Q: The target is a lipocalin from Chironomini, with this sequence: MKNWWKFFVVVFPLHYCLAQQPILGGCGEPCRNRDVVMTNDKVLGVWYLHASIPRFYEEDMKCTYVNITELGDNHLYFTKQEYNNVTNENRETYGAIEYTNEGATSFFYTDLMLPFDYQTVALTKDYWVLVTCNDCGFYSSDGAGLYTYVFTRLQYPPCDLNREVIEILKVCDIEKRYIVDQDQNNCPYC

The starting design is an 88-residue minibinder: LSENELEEVYDRLTPKRQRKFDEYPDQIEAFKEYLLENRDFVDAALDSGDKKKALRKLYELGKKFQKKNPDVPEEIGFAMIVMLVALA

Folding the sequences together gives this model.
């Protein structure tokens, strides 16, 4: 049986630009907030998705969280749990993370077959913020799109966390109007 | 473990990572040969049904290769290992 969704992902590279925060020109230098120091002990454990600029295949998901465990230095294993609010099914995915101490953070998903390359721009005891930029084509005139994940340790973090995170994202040219809050309420966990 | 499965790993990489792999053709070929020489171990790890344990076992195998071949970038070996677990 063919992995039809794999071809679907390959055929629609422009979807990253159509549904997300567009920028004119190509992806220049990414976010300037680069003083992050990543280590295993800061990333291990459970993180809840608090907010994101979602890719189109993430738009129907709620109650997303990851559980991260150690493989080796700068290499991690993760599981991701989420609920599809349209199909009413739980989805569990597995993968690995490779990162540099400077915050380059690559997610490898075992079911999607494509790595996703992010930059960690903040990592504290309470939140983990990642940003990426994807070009829409080969030329800067084709445009680009910005994406973010905001993970929190608490499923229901205090409201003042949002102000800290919004200021961090503003430095990265991420506009609040494109950010979608993840629904973490009434989670039908199995 | 077969040569076709190892070629499929390359085909599933992003264009950016494919370009990175293309910079180290001899090293990648050596790593493929190493995995094939250890195919019984690789197959046992992948057939265990525990993806976390499989990834840990293959990660350790990759570290042994890296120790013998320090000129191979670690990120290339790791990508191959994770994609092999994905194919299983």
């Amino acid at each position: 049986m063919k992995n039809w969704w794999k071809f679907f992902v390959v055929v629609f590279p422009l979807h990253y630009c159509l549904a997300q925060q567009p920028i004119l020109g190509g992806c220049g230098e990414p976010c300037r907030n680069r003083d992050v120091v990543m280590t295993n002990d800061k990333v291990l454990g459970v993180w809840y998705l608090h907010a994101s600029i979602p890719r189109f295949y993430e738009e129907d998901m709620k109650c997303t969280y990851v559980n991260i465990t150690e493989l080796g230095d700068n290499h991690l294993y993760f599981t991701k749990q989420e609920y599809n609010n349209v199909t009413n099914e739980n989805r569990e995915t597995y993968g690995a993370i490779e990162y540099t101490n400077e915050g380059a953070t690559s997610f490898f998903y075992t079911d999607l077959m494509l790595p996703f390359d992010y930059q960690t721009v903040a990592l504290t005891k309470d939140y983990w913020v990642l940003v990426t930029c994807n070009d829409c084509g080969f030329y800067s005139s084709d445009g680009a799109g910005l994406y973010t994940y905001v993970f929190t340790r608490l499923q229901y973090p205090p409201c003042d966390l949002n102000r800290e995170v919004i200021e961090i994202l503003k430095v990265c040219d991420i506009e609040k109007r494109y950010i979608v809050d993840q629904d973490q309420n009434n989670c039908p966990y199995c | 473990l077969s040569e076709n499965e190892l070629e499929e790993v390359y085909d599933r990489l992003t264009p950016k990572r494919q370009r990175k792999f293309d910079e180290y053709p001899d090293q990648i070929e050596a790593f493929k040969e190493y995995l094939l020489e250890n195919r019984d171990f690789v197959d046992a790890a992948l057939d265990s049904g525990d993806k976390k344990k499989a990834l840990r076992k293959l990660y350790e195998l990759g570290k042994k290769f890296q120790k013998k071949n320090p000129d191979v970038p670690e990120e290339i070996g790791f990508a191959m290992i994770v994609m092999l677990v994905a194919l299983a």

How does it sit?

A: Every structure and outcome here is a computed prediction, with no assay behind it. The binder lays helices 4 and 5 across the target's strands and loops. From helix 4, Tyr59 hydrogen-bonds to target His75. From helix 5, Phe78 and Val82 cover target Ala96 and Phe108. Arg17, in helix 2, forms a salt bridge with target Asp117. Each step starts from the baseline, the best design so far.

Q: Take T14M+Y59N+V82I. Loop residue Thr14 grazes target Pro115, Tyr59 rests on target Leu71, Gly72 and His75, and Val82 meets target Ala96 and Phe108. Does this variant bind more tightly?

A: No, far less tightly, by prediction. No reliable pose emerges. Asparagine may be too small to replace the tyrosine ring, but any of the swaps could contribute.

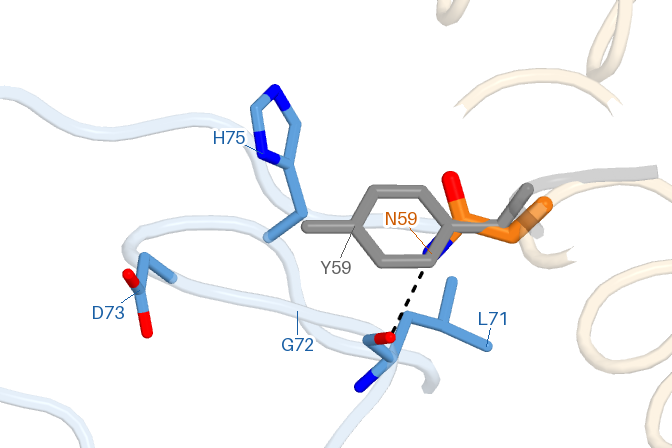
Y59N beside target Leu71, Gly72 and His75, with the old side chain gray, the new one orange and target residues blue. Each close-up shows one of several predicted models, with close polar atoms joined by dashes; some don't hold up in repeat predictions, and the text doesn't count them.

Q: In helix 1, Glu8 has no lasting contact and Arg12 leans on target Met113. Would E8D+R12Q improve the baseline?

A: No, the model calls it a lateral change, and the baseline stays. Gln12 still meets target Met113, suggesting that this contact needs no positive charge.

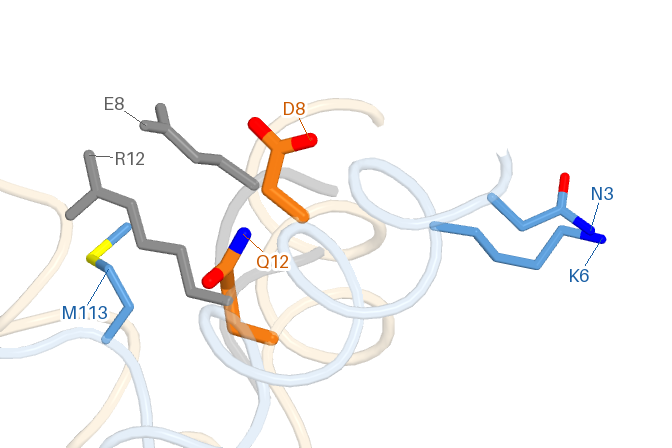
R12Q and E8D with target Asn3, Lys6 and Met113.

Q: Tyr59 hydrogen-bonds to target His75, and Glu75, in helix 5, brushes target Glu98. What happens to binding with Y59F+E75Q?

A: Predicted binding decreases sharply, leaving no dependable pose. Phenylalanine keeps the ring but lacks the hydroxyl, so the hydrogen bond may matter, though E75Q could share the blame.

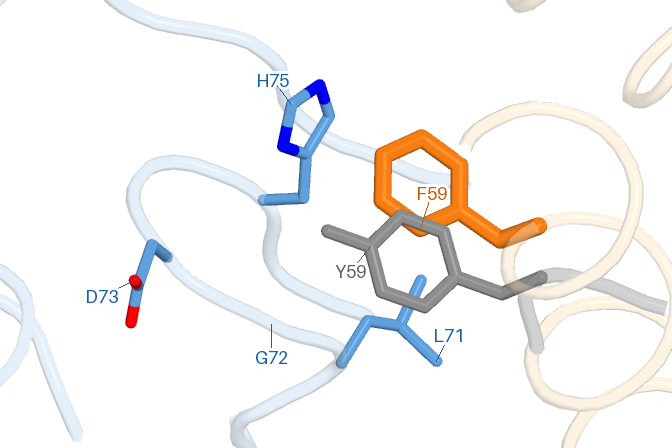
Y59F near target Leu71, Gly72 and His75.

Q: Lys52, in helix 4, lies against target Tyr77, and Glu75 skims target Glu98. What does K52E+E75D do?

A: It enhances predicted binding and becomes the baseline. Glu52 stays on target Tyr77, and binder Arg56 gains a hydrogen bond to target Thr69. Asp75 sits near the like charge of target Glu98, which looks unfavorable. Glu52 may help position Arg56, but neither swap is tested alone.

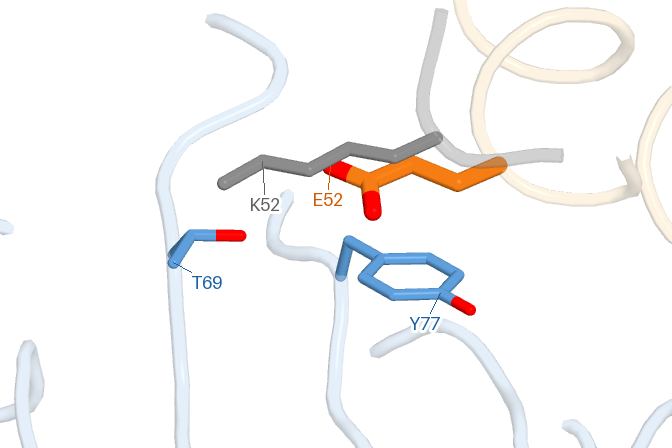
K52E with target Thr69 and Tyr77.

Q: Lys51, in helix 4, contacts target Thr110, which Val85, in helix 5, only just reaches. Is K51S+V85S a stronger or weaker binder?

A: Neither; it is predicted to be comparable and is not kept. Ser51 meets target Tyr94, Ser85 still grazes target Thr110, and the close approach of Asp75 to target Glu98 disappears. Neither original side chain seems essential.

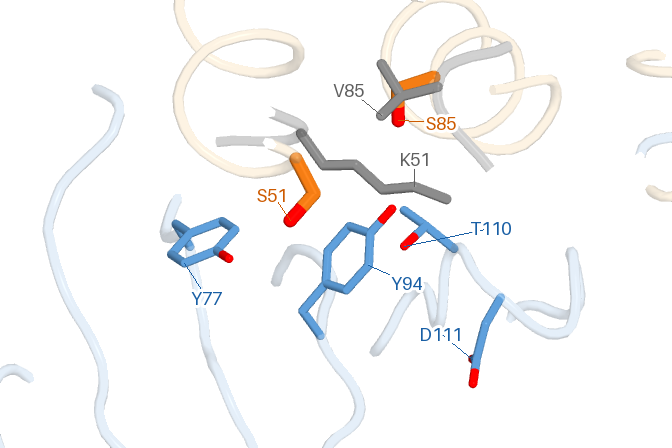
K51S and V85S near target Tyr94 and Thr110.

Q: Leu55, in helix 4, touches target Leu71, and Leu87, in helix 5, touches target Met113. Would L55H+L87T be a gain or a loss?

A: A predicted loss. His55 reaches target Leu71 and Tyr77, while Thr87 nearly leaves target Met113. Glu52 gains a hydrogen bond to target Thr69, but Arg56 loses its own, and Tyr59 loses its bond to target His75. The polar replacements may unsettle hydrophobic packing.

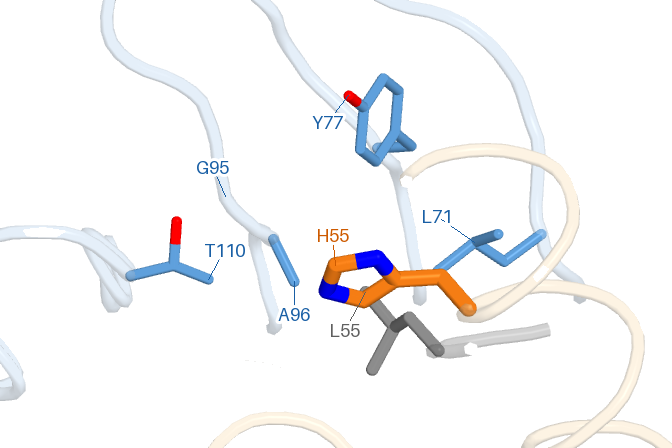
L55H beside target Leu71 and Tyr77.

Q: Leu55 meets target Leu71, while in helix 5 Ala79 meets target Phe108 and Met83 meets target Met113. Does L55F+A79G+M83I bind more tightly?

A: No, less tightly in the model. Phe55 spreads onto target Tyr77, Gly95, Ala96 and Thr110, but Gly79 and Ile83 lose steady contact. Those losses, or glycine's tendency to loosen helices, may outweigh the added packing.

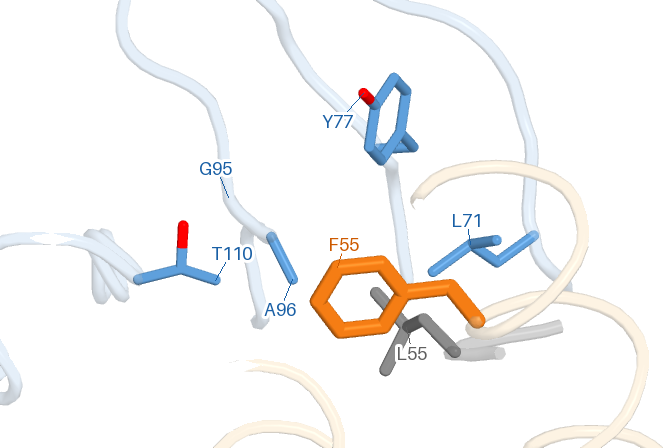
L55F among target Leu71, Tyr77, Gly95, Ala96 and Thr110.

Q: Glu8 has no steady partner, whereas Phe78 nestles among target Leu71, His75, Ala96, Glu98 and Phe108. Would E8M+F78Q be an improvement?

A: No, a large predicted setback, with no trustworthy pose. The likelier cause is F78Q, which puts a polar amide where a ring covers a largely hydrophobic patch.

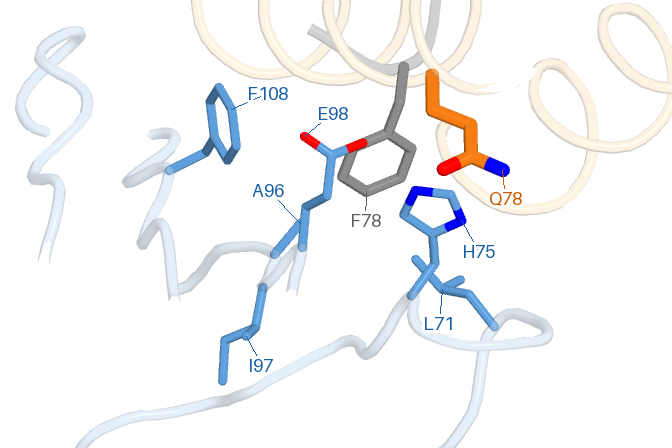
F78Q, laid onto the earlier design's pose, among target Leu71, His75, Ala96 and Phe108.

Q: Glu52 touches target Tyr77, and Tyr59 and Phe78 share target Leu71 and His75. What happens with E52K+Y59F+F78R?

A: Computed binding drops steeply, and the binder's placement becomes uncertain. Removing the hydroxyl, burying a charge and undoing K52E could each do harm.

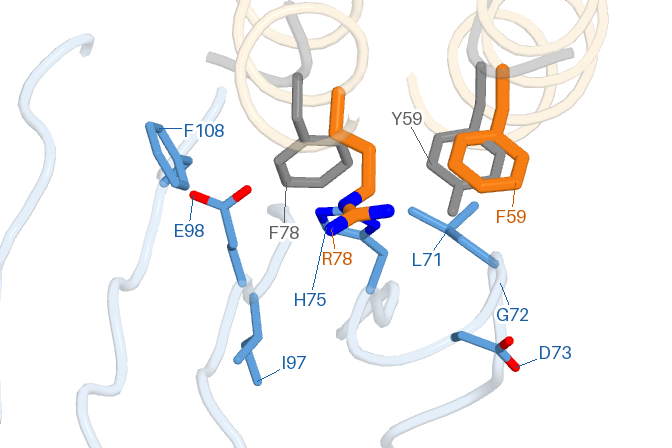
F78R and Y59F, laid onto the earlier design's pose, near target Leu71, His75 and Phe108.

Q: Tyr59 bonds to target His75, and Ala86, in helix 5, sits against target Thr110 and Met113. Explain what Y59Q+A86L does.

A: It severely impairs predicted binding, and no convincing pose remains. Glutamine can hydrogen-bond but lacks tyrosine's broad face, a plausible cause. Leucine's own effect cannot be separated out.

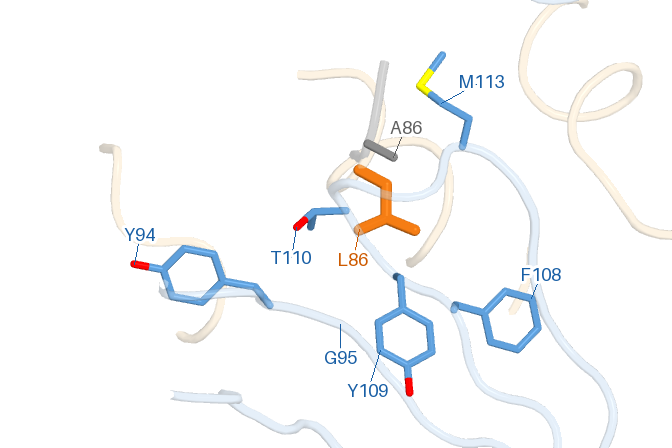
A86L near target Phe108, Thr110 and Met113.

Q: Arg17 engages target Ser106, Phe108 and Asp117, Tyr59 holds target His75, and Val85 brushes target Thr110. Is R17N+Y59T+V85T stronger or weaker?

A: Much weaker, the model says, with no settled pose. Short, neutral asparagine cannot keep the salt bridge, and threonine offers no ring, so both may contribute.

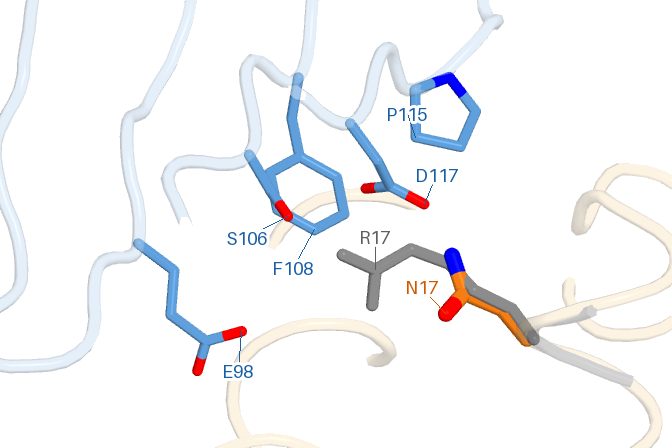
R17N, laid onto the earlier design's pose, with target Ser106, Phe108 and Asp117.

Q: Asp11, in helix 1, makes no lasting contact. Arg56, in helix 4, hydrogen-bonds to the target's Thr69 and Glu70 backbone and touches its Leu71. Is D11E+R56Y a gain or a loss?

A: A large computed loss. Glu11 also lacks a steady partner. Tyr56 keeps the backbone bond and lies on target Glu70 and Leu71, but loses the bond to target Thr69. Arginine's flexible, charged tip probably suits this acidic edge better.

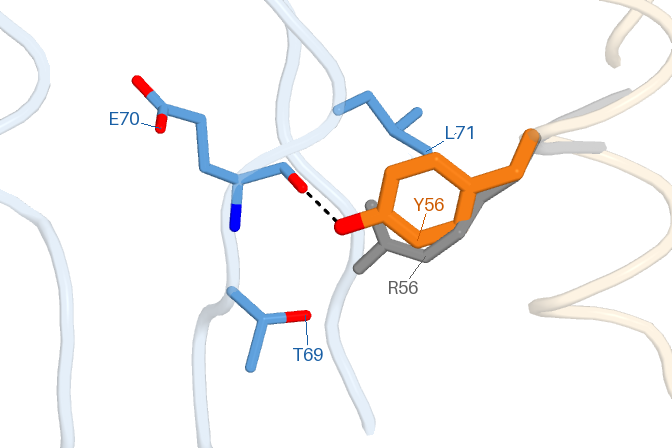
R56Y with target Thr69, Glu70 and Leu71.

Q: Glu7, in helix 1, has no regular contact, and Glu52 rests on target Tyr77. Does E7D+E52D bind more tightly?

A: No, it is expected to bind less tightly. Asp52 still meets target Tyr77 and Asp7 gains nothing, so the contacts don't explain it. Aspartate's poorer fit in helices might.

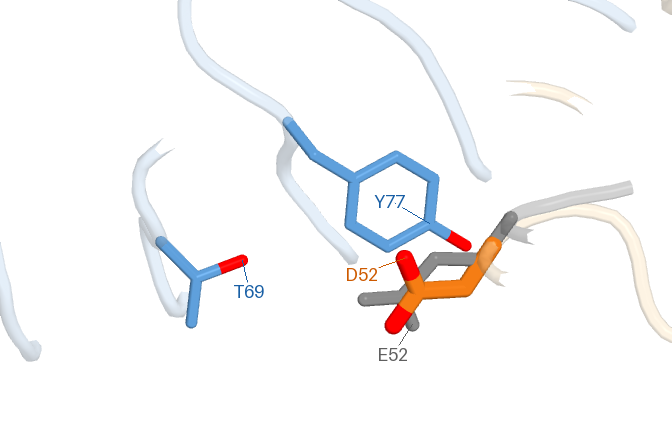
E52D beside target Thr69 and Tyr77.

Q: Val72, in a binder loop, has no steady target contact, and Asp75 lies close to target Glu98. Would V72L+D75E improve the baseline?

A: Yes, a predicted improvement, and both swaps carry forward. The restored Glu75 only brushes target Glu98, perhaps easing repulsion through its longer side chain. Leu72 makes no lasting contact but could help within the binder.

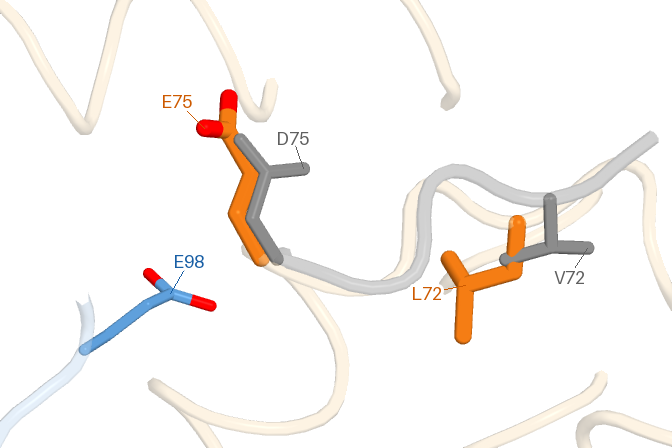
D75E and V72L with target Glu98.

Q: Glu52 touches target Tyr77, Tyr59 bonds to target His75, and Ala79 meets target Phe108. What happens with E52G+Y59L+A79G?

A: Modelled binding decreases greatly, with no clear pose. Leucine cannot supply tyrosine's hydrogen bond, and the glycines may weaken both interface helices.

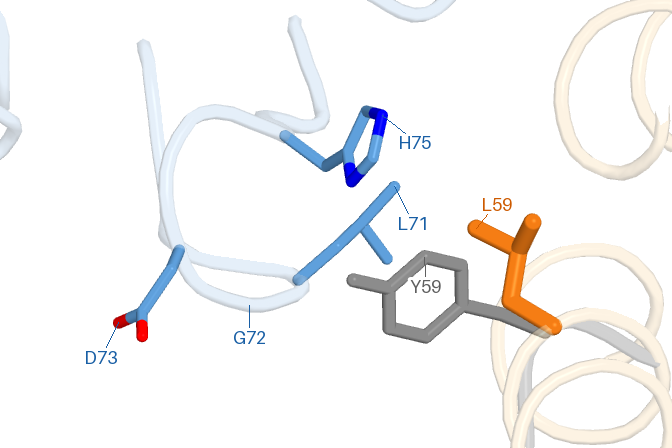
Y59L, laid onto the earlier design's pose, near target Leu71, Gly72 and His75.

Q: Ala30, in helix 3, has no steady partner, Ala79 touches target Phe108, and Ala86 touches target Thr110. What does A30S+A79S+A86I do?

A: It enhances computed binding, giving a new baseline. Ile86 reaches target Phe108, Tyr109, Thr110 and Leu114, Ser79 keeps target Phe108, and Ser30 adds no contact. Arg17 trades target Phe108 for a salt bridge with target Glu98, and Lys51 shifts from target Thr110 to target Tyr94. Isoleucine plausibly fills space that alanine leaves open, though its effect is not isolated.

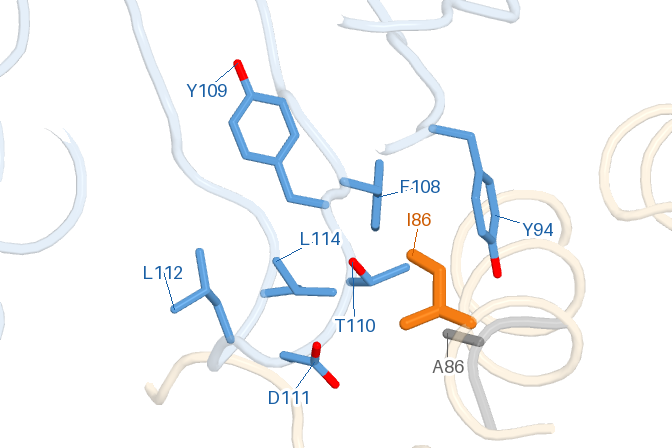
A86I among target Phe108, Tyr109, Thr110 and Leu114.

Q: Glu52 lies on target Tyr77, and Phe78 covers the target's patch, including Leu71, Ile97 and Phe108. Is E52Q+F78M stronger or weaker?

A: Far weaker by prediction, without a reliable pose. Methionine is hydrophobic too, so the ring's shape may matter, although losing the charge of Glu52 could also count.

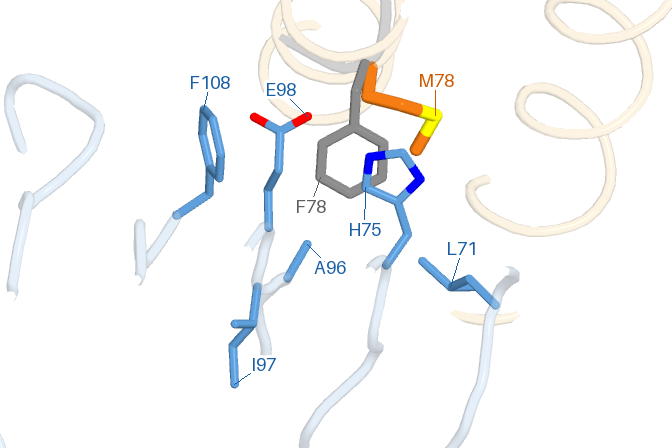
F78M, laid onto the earlier design's pose, among target Leu71, His75, Ile97 and Phe108.

Q: Which design comes out best overall?

A: The one carrying A30S+K52E+V72L+A79S+A86I, with position 75 back at glutamate. It is predicted to bind far better than the start, with a confidently modelled interface.

Its sequence is: LSENELEEVYDRLTPKRQRKFDEYPDQIESFKEYLLENRDFVDAALDSGDKEKALRKLYELGKKFQKKNPDLPEEIGFSMIVMLVILA

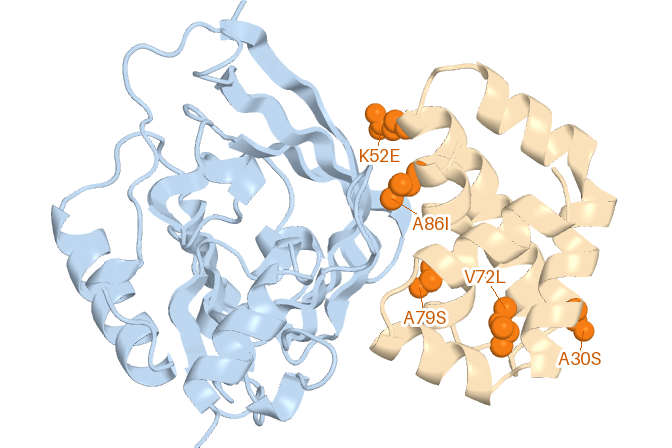
The whole final complex, with the target pale blue, the binder pale orange and side chains that differ from the start as orange spheres.

Q: What does this target want from a binder?

A: The predictions favor an aromatic core: Phe78 on the patch around target Leu71, Ala96 and Phe108, and Tyr59 offering a ring and a hydrogen bond to target His75. Every variant replacing either fares far worse, though always alongside other swaps. Around them, the favored design has hydrophobic Leu55, Val82, Met83 and Ile86, with a small alanine or serine at 79.

At the edges, the predictions favor Arg56 by target Thr69 and Glu70, Arg17 by target Glu98 and Asp117, and glutamate at binder positions 52 and 75. Positions 12, 51 and 85 appear more tolerant. The predictions argue against polar replacements for the core's hydrophobic residues, glycine in the interface helices, and adding bulk in one place while giving up established contacts in another.